Mutating a minibinder against an HTH hxlR-type protein

Our target is an HTH hxlR-type domain-containing protein from Alphaproteobacteria: MRWSELESADCPIARALSILGDRWTLMILRDCFFGVHRFEAFQANLGISRTILRDRLAHLVQAGILVQRPYQDRPVRYDYVLSAKGKALNGVMLMLGEWGRTAVDGQPETQIRHRHQTCGHVLTPYVACAACGEEVVAKDVRAVRAA

Our starting design is an 89-residue minibinder: MEKYIKKFKKFIEIIKATLAKAKDKKFRIALEDRISLLSDAVNNPEKYTEEDFEFLDYQASDLAALLIDLVRKHGLTEFEKAIKEYLKQ

This is the structural model for those sequences.
């Protein structure tokens, strides 16, 4: 069996990683959710090289995750803001952050949390099934083909 | 929409006061970026929907939480209380 067959287009994780499967891409997206939107601010906040940053921002725009919005005409300069498609990654980022909060052995929990505005509590996100509302854990999940 | 404009104006004032004392170039760039994000919404609210303001408020709350760490790092802790008060809204 070739490994390329395991990476078929029918794998949703592989599809997501074709866009997101780079550490700088995820860090740029994190900063976008913090409201960072200008090239120099990304560079200053991340310490990323100009060449890498330019390439990653271009790829996120091409993938429809970010939209370029001009804010100056001479010379032309852009804001990079989340599109509707990009904003849909919010749940992914929240779950990644929740896992990451305690993921490094021997380090204290990270301090930044979120308040859930609906109930007023500190947010502890989990995955729930939309059909029944129950929390999803690995032992209760099996693969099927939808069609 | 008007509650968000009032809230963002308060945060912009805090950021501007912090910027007036910030010396580190990277920190100044970060503060100016935050001002530009919120100022467009405050100055041109007709361009934005209620949902846009809700998302900006979400972004601003994450920004405020991060800004506490940044003012501590740069010795500007006199602004910490105001930022915490903003964050509790």
């Amino acid at each position: 069996m070739r490994w390329s067959e395991l990476e078929s287009a029918d794998c949703p994780i592989a599809r997501a990683l074709s866009i997101l499967g780079d550490r700088w891409t995820l860090m740029i997206l994190r900063d976008c959710f913090f409201g960072v939107h200008r090239f120099e601010a990304f560079q200053a906040n991340l310490g990323i090289s100009r060449t890498i940053l330019r390439d990653r921002l271009a790829h996120l725009v091409q993938a429809g995750i970010l939209v370029q919005r001009p804010y100056q005409d001479r010379p032309v300069r852009y804001d990079y803001v989340l599109s509707a498609k990009g904003k849909a990654l919010n749940g992914v980022m929240l779950m990644l952050g929740e896992w990451g909060r305690t993921a490094v052995d021997g380090q204290p929990e990270t301090q930044i949390r979120h308040r859930h505005q609906t109930c007023g509590h500190v947010l502890t996100p989990y995955v729930a099934c939309a059909a029944c509302g129950e929390e999803v854990v690995a032992k209760d999940v099996r693969a099927v083909r939808a069609a | 929409m008007e509650k968000y404009i009032k809230k963002f104006k308060k945060f912009i004032e805090i950021i501007k006061a912090t910027l007036a004392k910030a010396k580190d170039k990277k920190f100044r760039i970060a503060l100016e970026d935050r001002i530009s994000l919120l100022s467009d919404a405050v100055n041109n609210p007709e361009k934005y929907t209620e949902e846009d303001f809700e998302f900006l408020d979400y972004q601003a709350s994450d920004l405020a939480a991060l800004l506490i760490d940044l003012v501590r790092k740069h010795g500007l802790t006199e602004f910490e209380k105001a930022i915490k008060e903003y964050l509790k809204q």

The site centres on a target loop, G35 to R38, flanked by helical residues: F33 and F34 before it, E40, A41 and A44 after it. Binder helix 2 lies against the loop and the latter group, while binder helix 3 covers the two phenylalanines and reaches target L82, K87, N90, I112 and H114.

Every structure here, and every gain or loss, is a computational estimate rather than a measurement. Each round applies several mutations together to the best design so far, the incumbent, and is judged against it.

1. We begin with I29P/L66Y. Binder I29, in helix 2, rests against target E40, A41 and A44, and binder L66, in helix 3, against target F34. May I ask whether this pair is bad news for binding? Result: Yes, it is predicted to be bad news, and the start remains the incumbent. The variant cannot be placed reliably on the target. Proline lacks a backbone amide hydrogen and may distort helix 2.

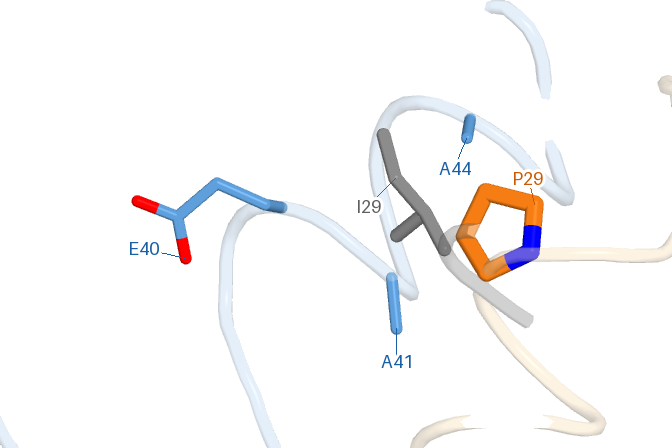
I29P beside target E40, A41 and A44, with the old side chain gray, the new one orange and target residues blue. The close-ups each come from a single predicted structure, whose polar contacts are dashed; the description keeps to bonds found in a majority of the models.

2. Take K26M/I29W/S36Y/Q59T. Besides I29, this replaces binder K26, which touches target A44; S36, which hydrogen-bonds to target H37; and Q59, which bonds to the backbone of target C32. True or false: these mutations boost affinity. Result: False; predicted affinity goes down. No dependable binding geometry emerges. Tryptophan may be too bulky against the target helix, and threonine too short to reach the backbone.

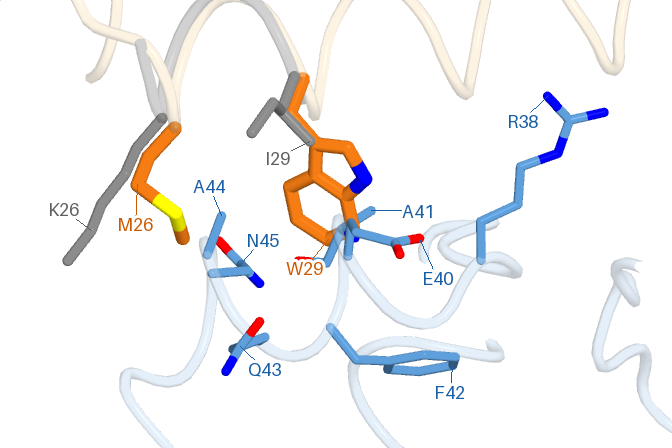
I29W and K26M, laid onto the earlier design's pose, near target E40, A41 and A44.

3. D33I/R34H/S36A/L37S lies wholly in helix 2. Binder D33 hydrogen-bonds to the backbone of target R38, R34 grazes target V36, S36 bonds to target H37, and L37 covers target G35 and H37. Which bin: stronger binder, weaker binder, or no change? Result: Weaker binder, by prediction. Its contacts are uncertain, but isoleucine and alanine side chains cannot hydrogen-bond, which plausibly loosens the hold on the loop.

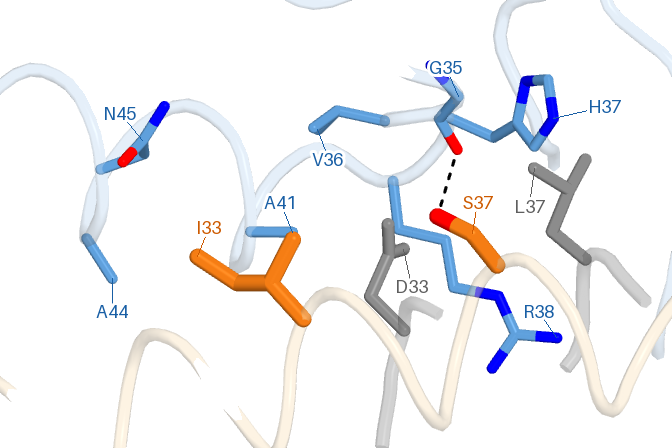
D33I and L37S along target G35, V36, H37 and R38.

4. Next is I29M/D69A. Binder I29 sits on the target patch around A41, while D69, in helix 3, only brushes target I112. Is this an upgrade? Result: No, a predicted downgrade. We have no trustworthy arrangement to inspect. Flexible methionine may fit that patch less snugly than branched isoleucine, though D69A could also contribute.

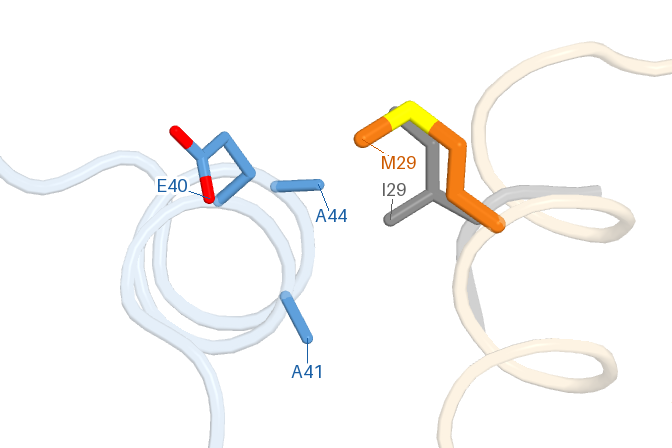
I29M facing target E40, A41 and A44.

5. Consider I29F/Y58F/K88E/Q89F. Along with I29 on its patch, we replace binder Y58, which leans on target N90 and hydrogen-bonds to it. Binder K88 and Q89, at the chain's end, make no lasting contact. Is the variant a poorer binder than the incumbent? Result: Yes, poorer as modelled. Its placement is unresolved. Phenylalanine lacks tyrosine's hydroxyl, so a lost bond is one suspect, and extra bulk at binder position 29 is another.

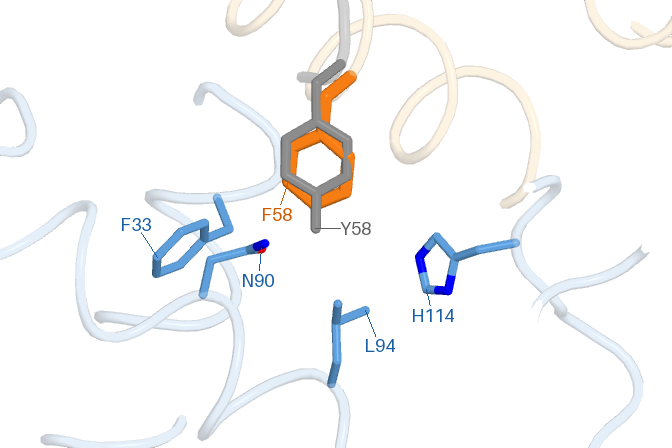
Y58F among target F33, N90, L94 and H114.

6. Now try L37V/F55D/Y58M/D69L. Binder F55, in helix 3, nestles among target F33, L82 and K87; binder L37, Y58 and D69 meet the target's loop, N90 and, faintly, I112. Does this leave binding unchanged? Result: No, computed binding goes down. The complex is too uncertain to read, but pressing a charged aspartate into a largely nonpolar patch is probably costly.

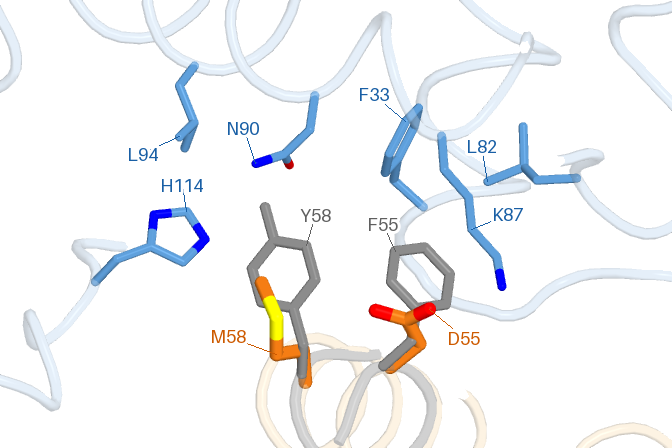
Y58M and F55D, superimposed on the earlier design's pose, with target F33, L82, K87 and N90.

7. K26L/D69R alters the edges of the interface, where binder K26 touches target A44 and binder D69 skims target I112. If you don't mind my asking, is this bad news for binding? Result: Yes, the prediction is bad news. No clear docking emerges, and the modest old contacts do not explain the loss.

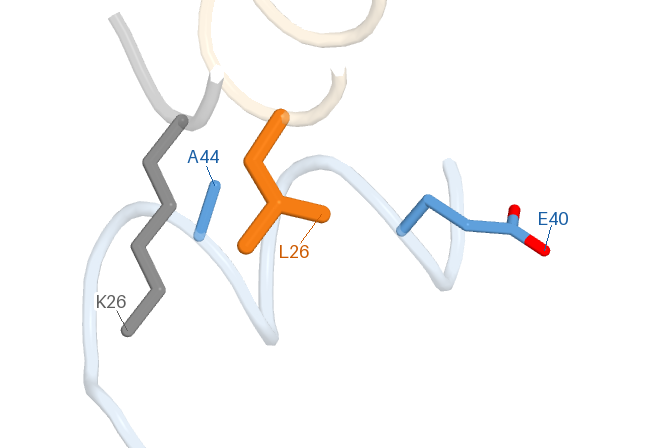
K26L near target E40 and A44.

8. In D33S/Q59I, both binder residues being replaced hydrogen-bond to the target's backbone, at R38 and C32 respectively. True or false: the pair raises affinity. Result: False; modelled affinity falls. The new contacts cannot be assigned. Serine has less reach than aspartate and isoleucine has no polar group, so both backbone bonds may be forfeited.

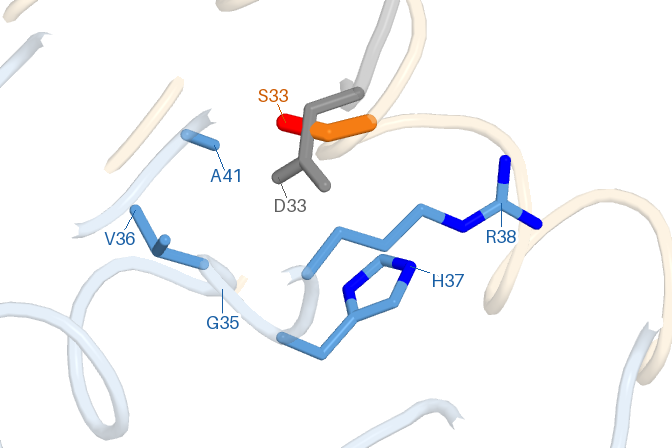
D33S beside target H37, R38 and A41.

9. K26Y/I29M/D33Y/L37S runs along helix 2, where binder K26 and I29 meet the target helix around A44, and binder D33 and L37 hold the target loop. Sort it: stronger, weaker, or no change? Result: A weaker binder is predicted, so the start is still our incumbent. The variant finds no convincing position. Tyrosine at 33 may crowd the loop, while serine at 37 offers it little surface.

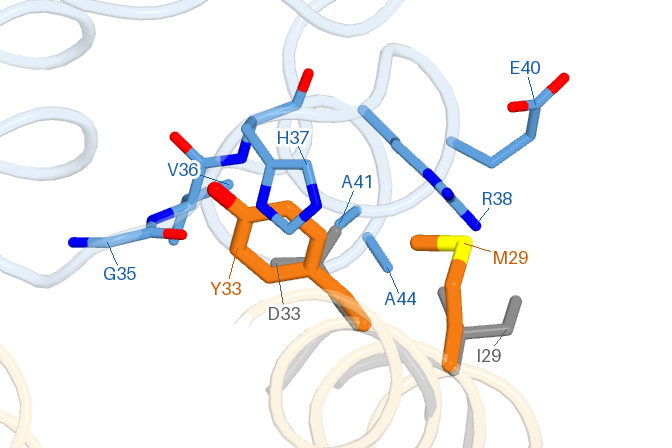
D33Y and I29M, laid onto the earlier design's pose, with target H37, R38, E40, A41 and A44.

10. Turn to A30Q/D62A. Binder A30, in helix 2, has no steady partner; D62, in helix 3, lies against target F34 and hydrogen-bonds to target H114. Is this an upgrade? Result: Yes, a large predicted upgrade, and both mutations pass into the new incumbent. Binder Q30 now hydrogen-bonds to target N45, and A62 keeps the contact with target F34 without the old bond. The gain may come from glutamine's reach, from removing a charge beside an aromatic ring, or from both.

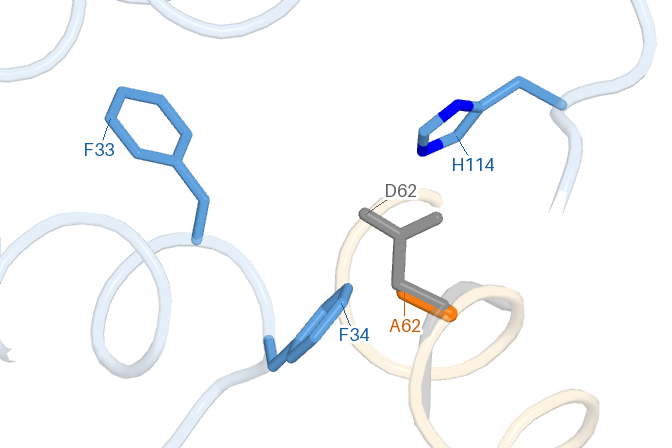
D62A next to target F33, F34 and H114.

11. Take L37P/D52M/F55L/Y58Q. Binder L37 covers the target loop, D52 grazes target K87, F55 fills the patch at target F33 and L82, and Y58 bonds to target N90. Does this variant bind more poorly than the incumbent? Result: Yes, far more poorly, by prediction. No reliable complex is obtained. Proline may disrupt helix 2, and losing both aromatic rings probably thins the packing of helix 3.

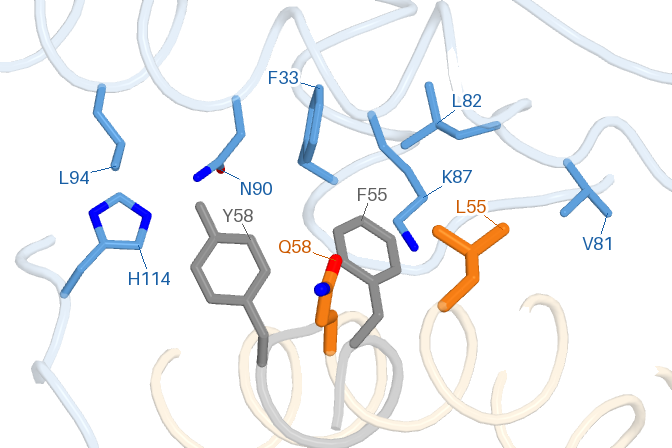
F55L and Y58Q with target F33, L82, K87 and N90.

12. Next comes D33L/L37S/F55L/Q59F. Binder D33 now bonds to the backbone of target H37 and R38, and Q59 to that of target C32; binder L37 and F55 rest on the target's loop and F33 patch. True or false: affinity rises. Result: False; expected affinity drops sharply. The binding mode is unclear. As in round 8, both backbone-binding side chains are replaced, here by groups that cannot hydrogen-bond, which is a likely part of the cost.

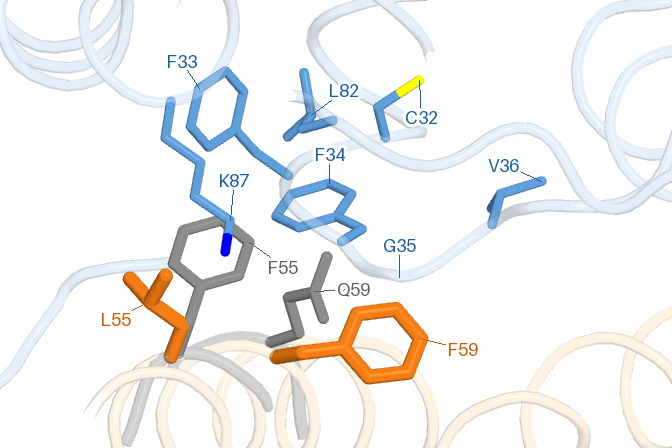
Q59F and F55L, overlaid on the earlier design's pose, near target C32, F33, G35 and L82.

13. Consider R34M/L63F/L87F/K88E. Binder R34, L63 and K88 lightly touch target V36, F34 and R115 respectively, and the backbone of binder L87, in helix 4, hydrogen-bonds to target R115. May I ask whether this set is bad news? Result: No, it is predicted to be good news, and the variant becomes the incumbent. Binder M34 brushes target F34 and G35, F63 brushes target F34, F87 only grazes target R115, and E88 has no steady contact. Binder Y58 shifts its packing from target N90 to F33. A less polar rim around target F34 may help, but such light contacts leave the cause open.

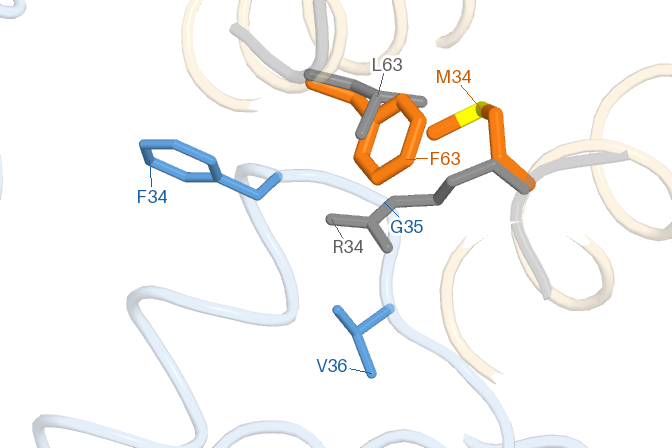
R34M and L63F around target F34, G35 and V36.

14. In M34E/A62M, binder M34 skims target F34 and G35, and binder A62 sits against target F34. True or false: this boosts affinity. Result: False; computed affinity goes down. Binder E34 keeps the same faint contacts, and M62 reaches target F34 and H114. However, binder Y58 moves its packing from target F33 back to N90, and binder L66 loses a contact with target I112. The larger side chain may nudge helix 3 aside, or glutamate may suit the nonpolar rim poorly.

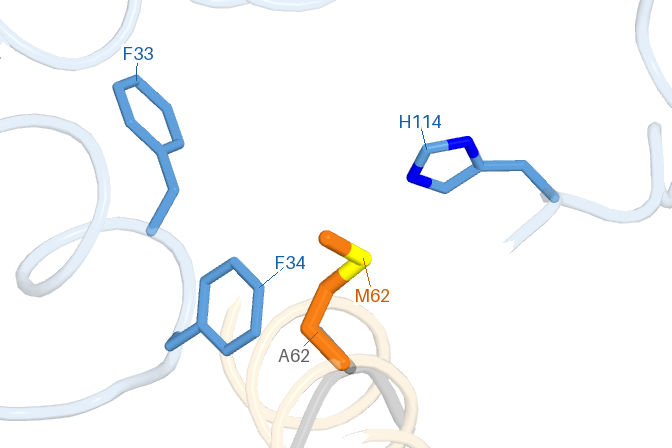
A62M beside target F33, F34 and H114.

15. Now Y58W/D69W. Binder Y58 rests on target F33 and bonds to target N90, while binder D69 just reaches target I112. Which bin: stronger, weaker, or no change? Result: A much weaker binder, as modelled. Binder W58 touches target F33 and N90 but makes no hydrogen bond, W69 finds no stable partner, and L66 parts from target I112. Tyrosine's combination of ring size and hydroxyl seems hard to replace, although D69W may share the blame.

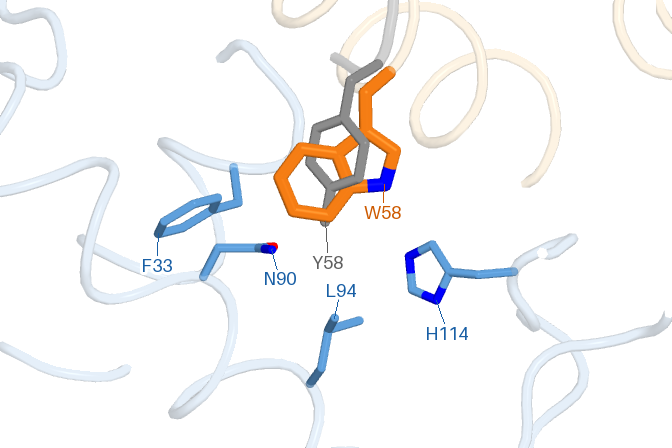
Y58W among target F33, N90, L94 and H114.

16. Q59I/F63I changes neighbouring turns of helix 3. Binder Q59 bonds to the backbone of target C32 and lies against target G35; binder F63 grazes target F34. Is this an upgrade? Result: No, a large predicted downgrade. Binder I59 now meets target F33 and I63 meets target G35, but the backbone bond is gone. Binder Y58 trades packing on target F33 for N90, and L66 loses target I112. The new nonpolar contacts apparently cannot replace a bond that may position the helix.

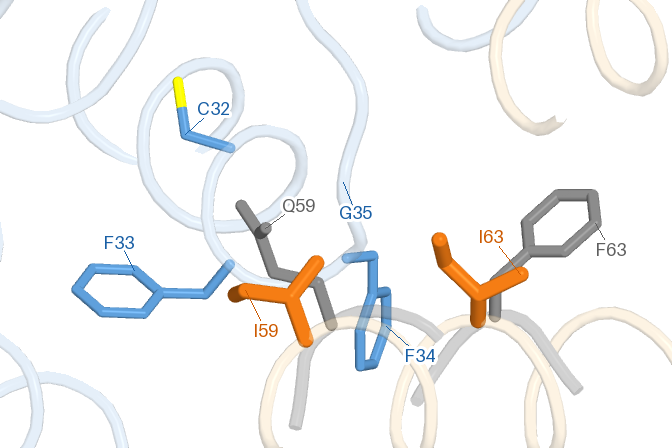
Q59I and F63I facing target C32, F33, F34 and G35.

17. Take L66E/F87L. Binder L66 lies against target F34 and I112, and binder F87 makes slight contact with target R115. Is this variant a poorer binder than the incumbent? Result: No, it is predicted to be a better binder, and it takes over as incumbent. Binder E66 forms a salt bridge with target R30 while still touching target F34. The restored L87 skims target R115, and binder Y58 gains contact with target H114. Glutamate plausibly serves twice, its carbon stem against the ring and its charged tip against the arginine, though F87L may contribute too.

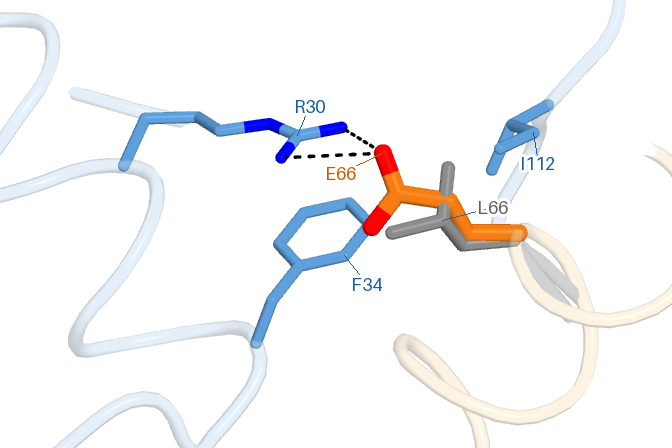
L66E with target R30, F34 and I112.

18. Consider K26E/F55Y/A65E/L87M. Binder K26 touches target A44, F55 sits among target F33, L82 and K87, A65 rests on target I112, and binder L87 brushes target R115. Does this leave binding unchanged? Result: No, predicted binding falls steeply. We get no credible placement. A hydroxyl at binder position 55 and a charge at 65 may both be unwelcome against nonpolar target surfaces.

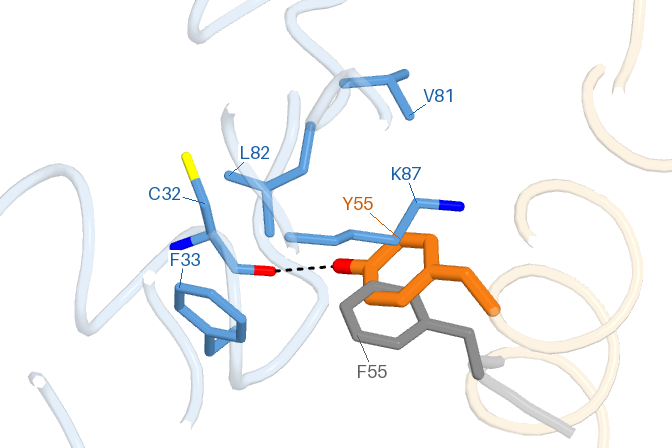
F55Y near target F33, L82 and K87.

19. Next is D33V/S36D/Q59T/L87K. Binder D33 and Q59 hydrogen-bond to the target backbone, S36 bonds to target H37, and L87 lightly meets target R115. Would you tell me whether this is bad news for binding? Result: Yes, very bad news in the prediction, and the incumbent stays. The geometry is too doubtful to show contacts. Valine cannot make aspartate's bonds and threonine probably falls short of glutamine's reach, echoing rounds 8 and 12.

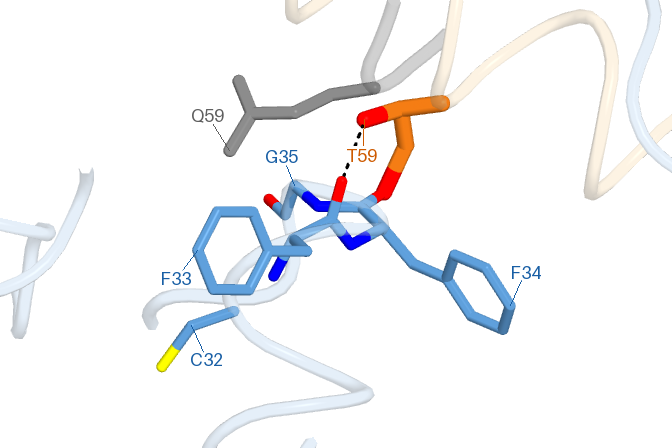
Q59T beside target C32, F33, F34 and G35.

The best design overall comes from round 17 and is predicted to be far better than the start. It carries A30Q/R34M/D62A/L63F/L66E/K88E, with binder position 87 back at leucine.

Its sequence is: MEKYIKKFKKFIEIIKATLAKAKDKKFRIQLEDMISLLSDAVNNPEKYTEEDFEFLDYQASAFAAELIDLVRKHGLTEFEKAIKEYLEQ

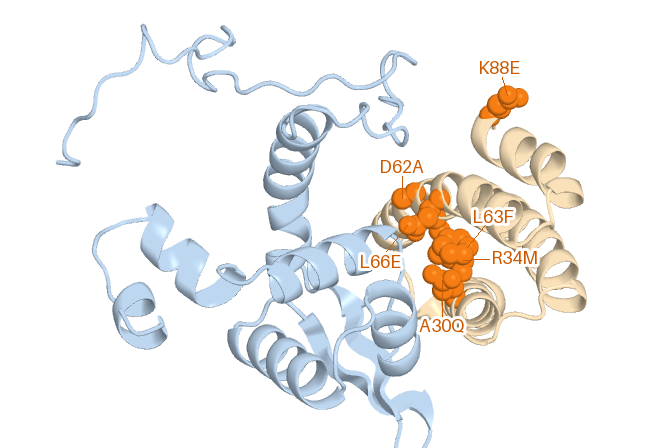
The final complex, with the target pale blue, the binder pale orange and the side chains that differ from the start as orange spheres.

So what does this target want? No round changes a single residue alone, so these preferences are inferences. On binder helix 2, the predictions favor a compact, branched I29 against the target helix, a long polar Q30 reaching target N45, and D33 and S36 hydrogen-bonding to the target loop. Nonpolar M34 and L37 on the binder cover target G35.

On binder helix 3, they favor an aromatic F55 in the patch formed by target F33, L82 and K87, a Y58 that both packs and bonds to target N90, and a Q59 that reaches the backbone of target C32. Small alanines suit binder positions 62 and 65, facing target F34 and I112. Acidic side chains fit where a positive partner awaits: binder E66 with target R30, and binder D52 with target K87.

The predictions argue against proline in helix 2, replacing the backbone-binding D33 and Q59, adding bulk at binder positions 29, 58 or 62, and putting polar or charged groups at 55, 62 or 65. They favor keeping the central hydrogen bonds and aromatic contacts intact while matching the surrounding residues to the target's local chemistry.